Minibinder mutations against a Bradyrhizobium helix-turn-helix transcriptional regulator

Target sequence: MSAVAAAHLNAALDHVAARFWDPKLSVAAVAREVGISPRYLQRLLVTTGPSFTARVTELRLQRALTLLTGPCDNKRTISDIALEAGFTDISHFNRLFRSRFGDTPRGVRGPG

Starting binder sequence: MSKAQVADLSVILAFYVDKYSKLSKEQRIEIYYLSQKIIEKLKGNEELYERIRELIERNKEEPKEDFEAFLKEIEKVLSEN

The predicted pose of the binder on its target:
Amino acid sequence: MSAVAAAHLNAALDHVAARFWDPKLSVAAVAREVGISPRYLQRLLVTTGPSFTARVTELRLQRALTLLTGPCDNKRTISDIALEAGFTDISHFNRLFRSRFGDTPRGVRGPG
Amino acid sequence: MSKAQVADLSVILAFYVDKYSKLSKEQRIEIYYLSQKIIEKLKGNEELYERIRELIERNKEEPKEDFEAFLKEIEKVLSEN
Repeated sequence: MSAVAAAHLNAALDHVAARFWDPKLSVAAVAREVGISPRYLQRLLVTTGPSFTARVTELRLQRALTLLTGPCDNKRTISDIALEAGFTDISHFNRLFRSRFGDTPRGVRGPG
Repeated sequence: MSKAQVADLSVILAFYVDKYSKLSKEQRIEIYYLSQKIIEKLKGNEELYERIRELIERNKEEPKEDFEAFLKEIEKVLSEN
């Protein structure tokens, strides 16, 4: 991969990592911030890994897991955690979480 | 290596969970914690990042029989660096 393409990819990944919690994050918004077209950004992402949507969804799920298993997080509801991670549809979050981790958010949090 | 590259690697590792239908609930969560361990090991090491990326791409083309075998390959590369 060229040095220019690597620089664009890294800039895009920086924006995704900083903003995946924002439910309005889009490939178009990230492409605008980087100064490249959305089509070019989508090609960069799928040639180097999963699609934009798949990367964002996985980051959101990972954040949710971290919040559920963290040492001081028994006070937030499952819904609050999903919203903080960037999900707007709690039923969809529950299905995605179970598919990804093999257990419900409540199950992963445990009896404590 | 940037924090974004490390986070993206954890995403890519997660995608290989979907290739292995035999993983238990405990194994799916353990894979997440393994990815966090990889993230810590990779902090600031571009060469190690590229080696792990190559292992993932090779495993896409010629998958290990199970995810445990793939994880052991990753751990071996981590221990060499």

All structures and binding outcomes here are computed predictions, not measurements.

Mutant 1. The short version for K25Y: likely worse binding. In the starting design, which is the first template, Lys25 of binder helix 2 lies against Gly102 and Asp103 in a target loop. With tyrosine there, the complex cannot be modelled reliably. A flexible, positive side chain probably suits the neighborhood of an aspartate better than a neutral ring does. The template keeps Lys25.

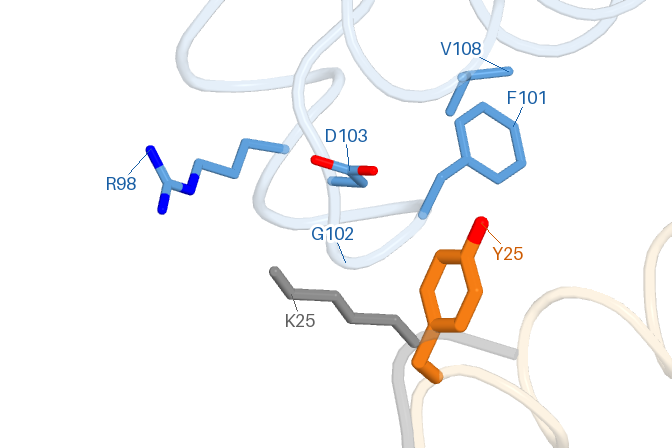
K25Y near target Phe101, Gly102 and Asp103, with the old side chain in gray, the new one in orange and target residues in blue. Here and below, any dashes link polar atoms that lie close in one sampled model; the text goes by what most predictions agree on, which may be fewer bonds.

Mutant 2. Following A4L and Q36E, the binder is predicted to bind more weakly. Ala4 in binder helix 1 rests against target Leu13 and Asp14, while Gln36 in helix 2 only grazes target Gln62. The mutant's placement is uncertain. Leucine may be too large for the space alanine fills, or the added negative charge may be unwelcome, but the effects cannot be separated. Neither mutation is kept.

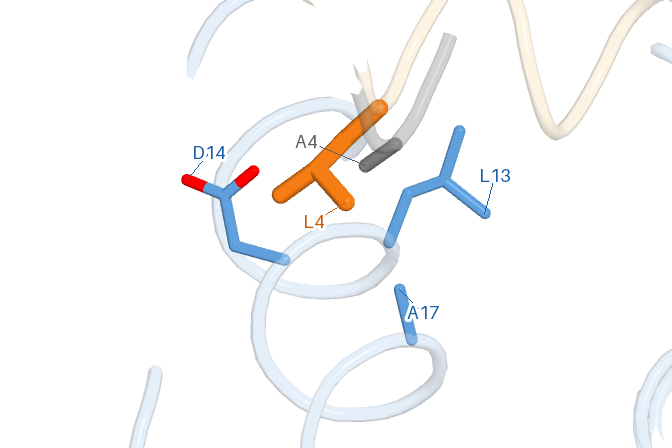
A4L with target Leu13, Asp14 and Ala17.

Mutant 3. As a result of A7L, predicted affinity increases. Ala7 in binder helix 1 hardly reaches target Leu59, whereas Leu7 sits firmly against it. The longer side chain plausibly fills a gap and buries more nonpolar surface. Elsewhere, binder Arg28 gains a hydrogen bond to the backbone of target Arg100, and binder Arg53 loses its bond to the backbone of target Thr48. This mutant becomes the template.

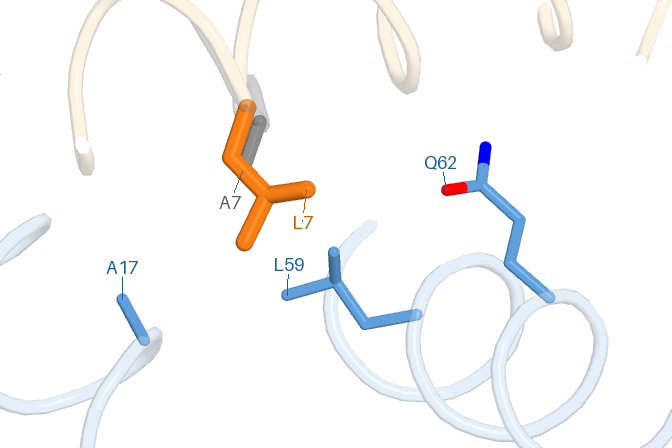
A7L with target Ala17, Leu59 and Gln62.

Mutant 4. The short version for S10N with K25D: likely much worse binding. In the template, binder Ser10 hydrogen-bonds to target Gln62, and binder Lys25 now forms a salt bridge with target Asp103 as well as touching Gly102. No dependable binding mode emerges for the mutant. Aspartate would turn that attraction into repulsion, and the larger asparagine may not reproduce the serine's bond. Either could account for the loss, and both are dropped.

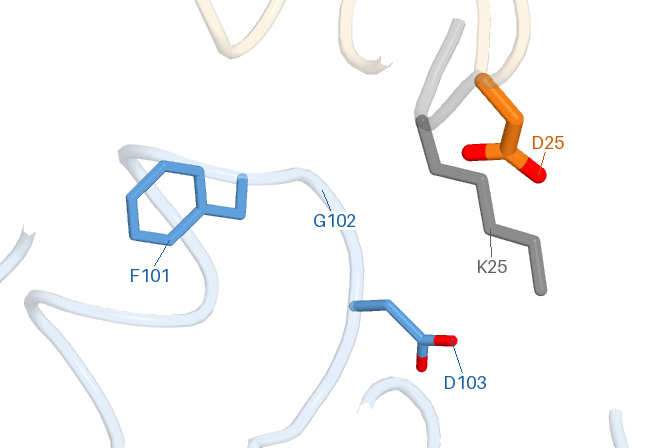
K25D, laid onto the earlier design's pose, with target Phe101, Gly102 and Asp103.

Mutant 5. Following R28E, the binder is expected to bind far more weakly. Arg28 in binder helix 2 hydrogen-bonds to the backbone of target Ser99 and Arg100 and leans on Phe101. These residues close a target helix, where exposed carbonyl oxygens typically welcome a positive hydrogen-bond donor. Glutamate is shorter, negative and unable to donate to them, which probably explains why the model no longer settles on a complex. Arg28 stays.

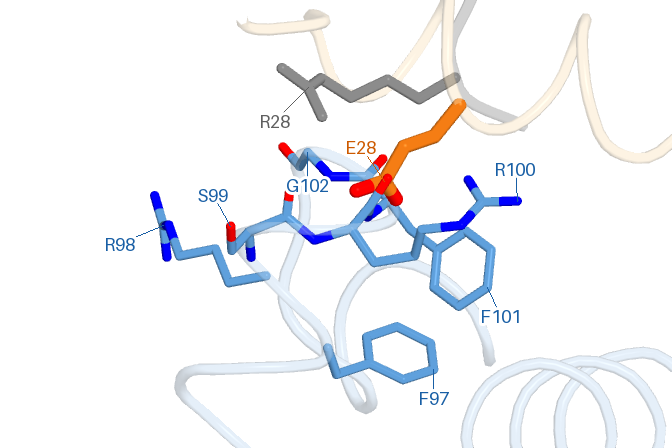
R28E, laid onto the earlier design's pose, with target Ser99, Arg100, Phe101 and Gly102.

Mutant 6. As a result of Y32W and F67L, computed affinity increases. Tyr32 in binder helix 2 contacts target Gln62 and Leu65 and hydrogen-bonds to Thr66. Trp32 gives up that bond but keeps the other contacts and extends to target Phe101. Binder Ser10 also loses its hydrogen bond to target Gln62. Position 67, in binder helix 4, has no lasting target contact as either residue. The broader indole ring covering nonpolar surface is the likelier source of the gain, though it is not tested alone. Both mutations enter the template.

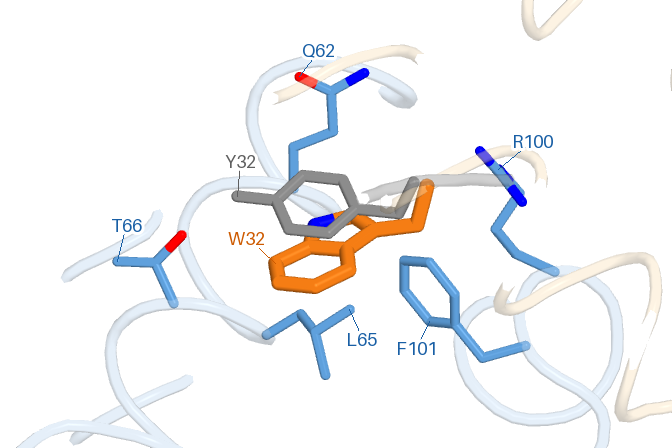
Y32W with target Gln62, Leu65, Thr66 and Phe101.

Mutant 7. The short version for K25F: likely worse binding. Binder Phe25 lies against target Gly102 and Asp103, so contact with the loop survives, but the lysine's salt bridge to Asp103 is gone. Together with K25Y, this suggests that an aromatic ring is a poor exchange for a positive charge at this site. The template is unchanged.

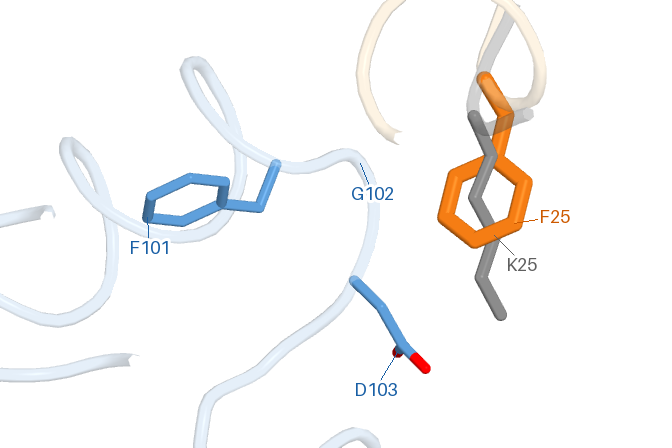
K25F with target Phe101, Gly102 and Asp103.

Mutant 8. Following V11I and Q36E, the binder is predicted to bind much more weakly. Val11 in binder helix 1 nestles among target Arg55, Glu58 and Leu59, and binder Gln36 still just brushes target Gln62. The mutant has no well-defined position on the target. Isoleucine adds only a methylene group, which could be too much in a snug site. However, Q36E is also present in mutant 2 and may contribute to both losses. Neither mutation is carried forward.

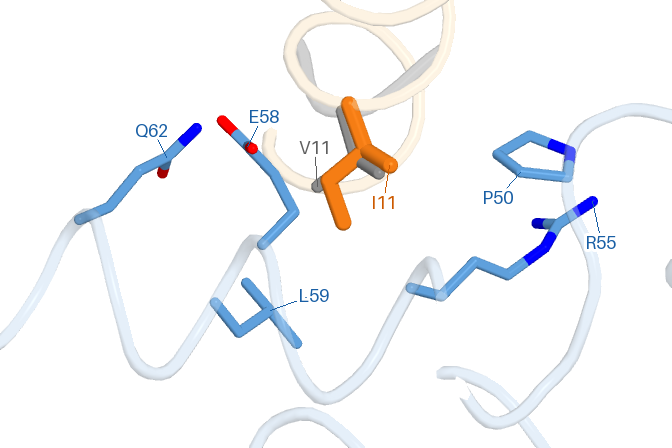
V11I with target Pro50, Arg55, Glu58, Leu59 and Gln62.

Mutant 9. As a result of A14G, predicted affinity decreases. The methyl group of Ala14, in binder helix 1, rests on target Glu58. Gly14 makes only faint contact with Glu58 and target Arg100. Removing the side chain takes away packing surface, and glycine also tends to destabilize a helix, so both effects may be at work. The template retains Ala14.

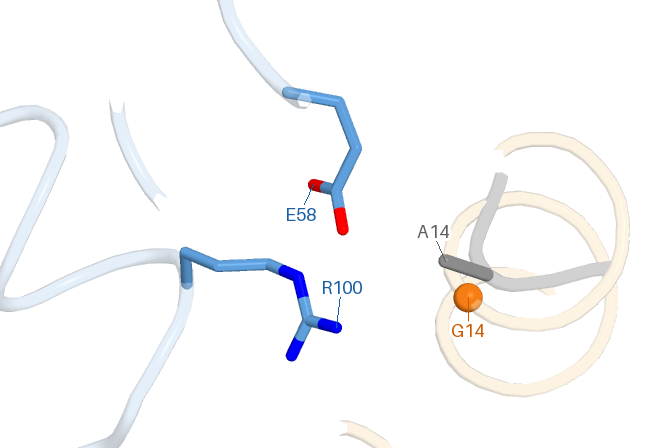
A14G with target Glu58 and Arg100.

Mutant 10. The short version for A14Y with Y33R: likely better binding. Binder Tyr14 keeps the alanine's contact with target Glu58 and also reaches Arg100, plausibly because a flat ring can lie along these long charged side chains. Binder Ser10 recovers its hydrogen bond to target Gln62, and binder Arg28 adds a backbone hydrogen bond with target Arg100. Binder Tyr33, which bonds to target Thr69 in the starting design, has no persistent contact by this stage, and neither does Arg33. The contacts point to Tyr14, without isolating its effect. The template takes both mutations.

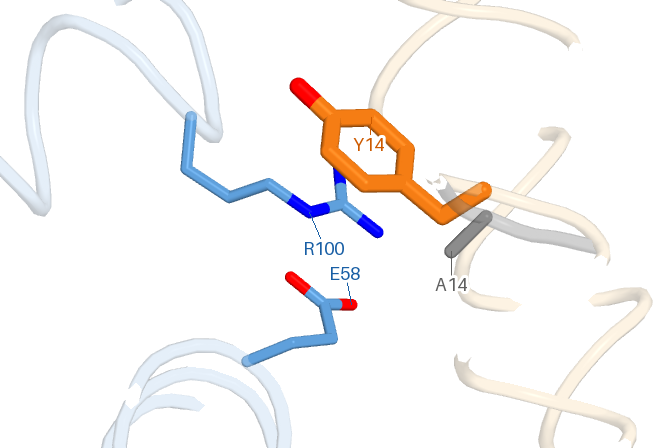
A14Y with target Glu58 and Arg100.

Mutant 11. Following S35H, the binder is expected to bind far more weakly. Ser35 in binder helix 2 makes only glancing contact with target Gln62, and with histidine there the docking becomes uncertain. Gln62 already has binder Ser10 and Trp32 around it, so an imidazole ring may simply not fit. A light contact need not mean there is room to grow. Ser35 stays.

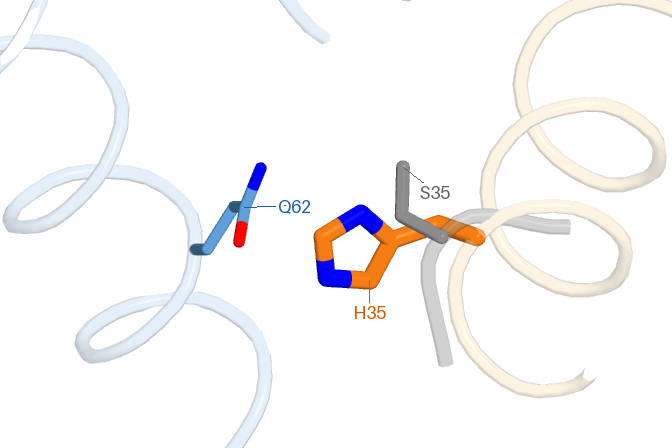
S35H with target Gln62.

Mutant 12. As a result of E30R, computed affinity increases. Position 30 is in binder helix 2, and neither glutamate nor arginine there touches the target consistently. The contacts do not explain the gain, although reversing a charge could alter the binder's internal interactions or its longer-range electrostatics. Arg30 joins the template.

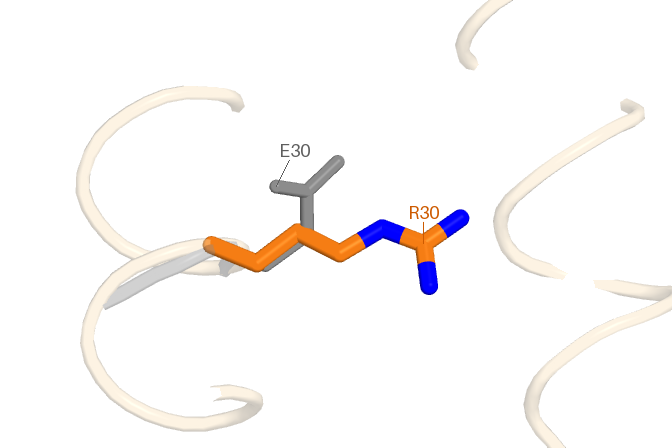
E30R, with no target residue close enough to be drawn.

Mutant 13. The short version for L7I with K25V: likely much worse binding. In the template, binder Leu7 contacts target Ala17 and Leu59, and binder Lys25 lies along target Gly102 and Asp103, forming a salt bridge with the latter. The mutant yields no trustworthy complex. Valine cannot make the salt bridge, and isoleucine branches closer to the backbone than leucine, so it may fill the nonpolar site less well. Both new residues are also less favorable in helices. Their shares of the loss are unknown, and both are discarded.

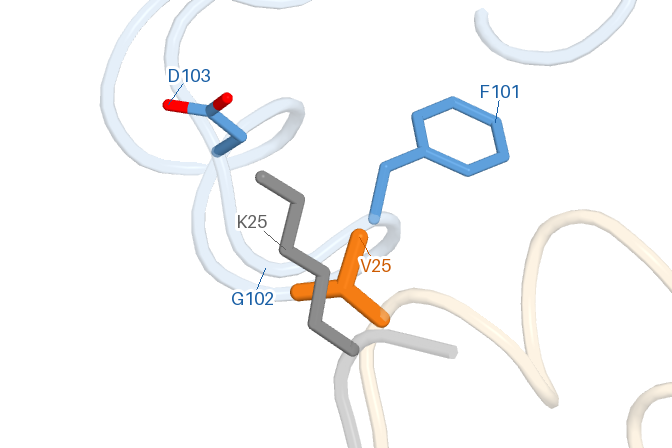
K25V with target Phe101, Gly102 and Asp103.

Mutant 14. Following V11Y, the binder is predicted to bind far more weakly. This time the only change is at binder Val11, enclosed by target Arg55, Glu58 and Leu59, and the model cannot place the mutant with any certainty. Tyrosine probably overfills a site where binder helix 1 approaches the target closely. That reading also fits the mutant carrying V11I. The template keeps Val11.

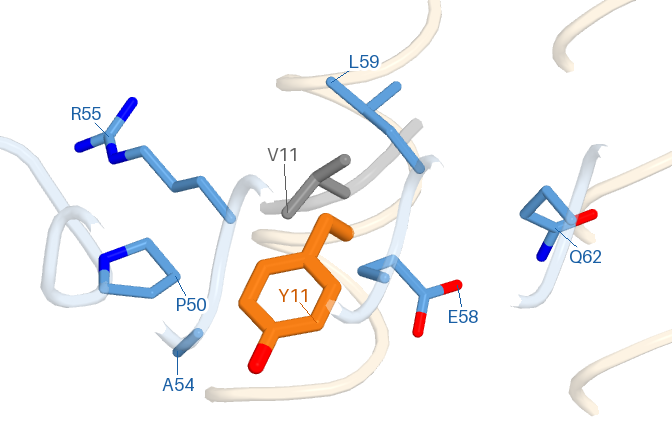
V11Y with target Pro50, Ala54, Arg55, Glu58 and Leu59.

Mutant 15. As a result of L34I and K64E, predicted affinity increases. Position 34 in binder helix 2 and position 64 in a binder loop have no sustained target contact before or after. At the interface, binder Phe15 shifts away from target Ala54 and Glu58 and picks up Gly49. This exchange does not clearly account for the gain, and neither mutation can be singled out. Both go into the template.

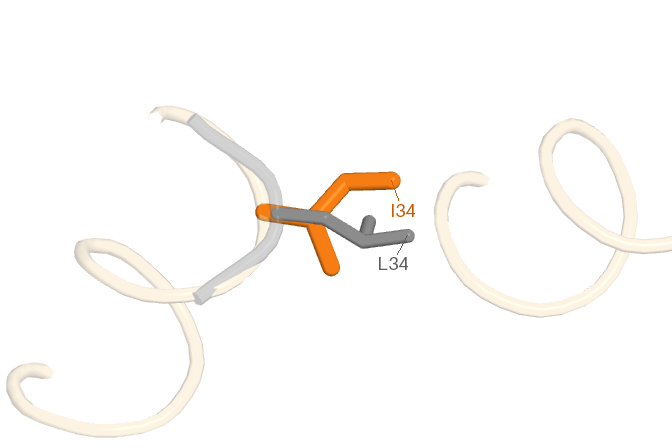
L34I, with no target residue close enough to be drawn.

Mutant 16. The short version for D8E with Y14L: likely much worse binding. In binder helix 1, Glu8 preserves the aspartate's contact with target Leu13 and its salt bridge to Arg55. Binder Leu14 still touches target Glu58 but trades Arg100 for Gln62. Other contacts fall away: binder Ala4 leaves target Leu13, binder Trp32 leaves target Thr66, and binder Arg28 loses a hydrogen bond to the backbone of target Arg100. Losing the ring, lengthening the acid, or both may shift the whole binder. The template holds on to Asp8 and Tyr14.

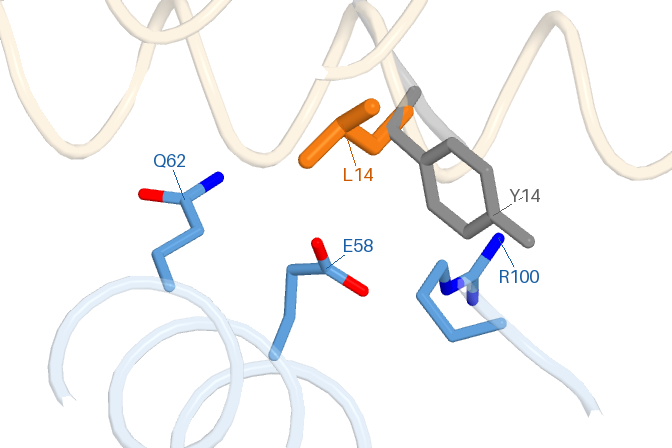
Y14L with target Glu58, Gln62 and Arg100.

Mutant 17. Following Y16V, V17A, N59K and E62R, the binder is expected to bind more strongly. Tyr16 in binder helix 1 only skims target Gly49, and Val16 has no regular contact. Binder positions 17 in helix 1, 59 in helix 3 and 62 in a loop stay clear of the target throughout. Binder Phe15 returns to target Ala54 and Glu58 and leaves Gly49. Smaller neighbors might let it reseat, but mutant 15 gains with the opposite shift, so these contacts are not a sufficient explanation. All four mutations are kept.

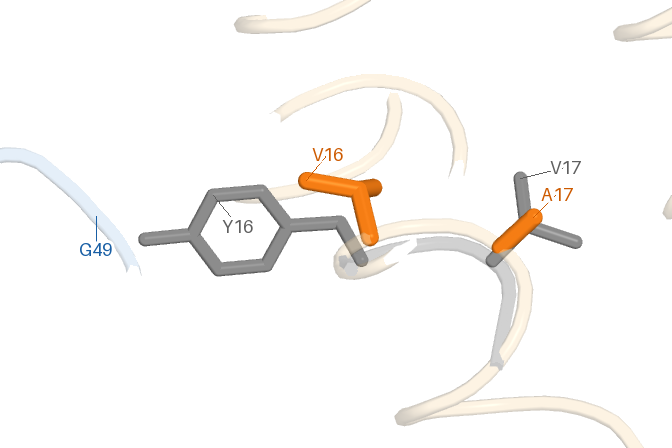
Y16V and V17A with target Gly49.

Mutant 17 is the best design overall, with a confidently modelled interface and far better predicted binding than the start. It carries A7L, A14Y, Y16V, V17A, E30R, Y32W, Y33R, L34I, N59K, E62R, K64E and F67L.

Final binder sequence: MSKAQVLDLSVILYFVADKYSKLSKEQRIRIWRISQKIIEKLKGNEELYERIRELIERKKERPEEDLEAFLKEIEKVLSEN

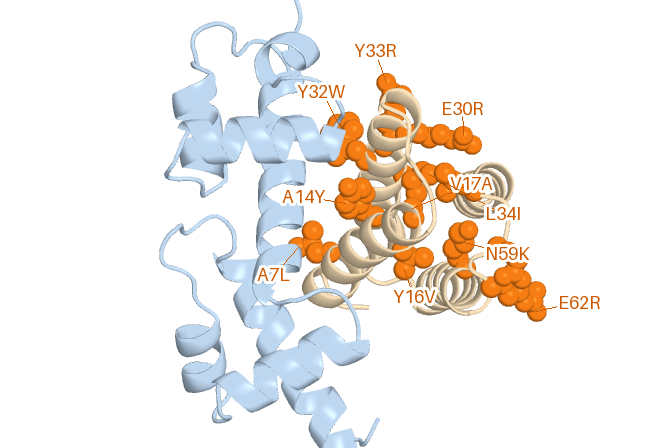
The whole final complex, with the target in pale blue, the binder in pale orange and side chains that differ from the start as orange spheres.

The predictions favor an interface carried by binder helices 1 and 2. On helix 1, they favor leucine at position 7 against target Ala17 and Leu59, compact valine at 11 among target Arg55, Glu58 and Leu59, and tyrosine at 14 across target Glu58 and Arg100. The best design also retains small Ala4 by target Leu13 and Asp14, acidic Asp8 paired with target Arg55, Ser10 bonded to target Gln62, and aromatic Phe15 over target Pro50, Ala54 and Glu58, though none of these is tested alone.

On helix 2, the predictions favor positive side chains: Lys25 for target Asp103, and Arg28 for the backbone of target Ser99 and Arg100. Nonpolar Ile29 meets target Phe101, and the broad ring of Trp32 covers target Gln62, Leu65, Thr66 and Phe101, while also hydrogen-bonding to the Gln62 backbone.

The predictions disfavor losing the positive charge at binder position 25 or reversing it at 28, bulky rings at 11 or 35, and glycine at 14. A4L, L7I, D8E, S10N, V11I, Y14L and Q36E appear only in paired mutants with weaker predicted binding, so the case against each is less firm. Mutations away from the interface can also improve predicted binding, for reasons the contacts leave open.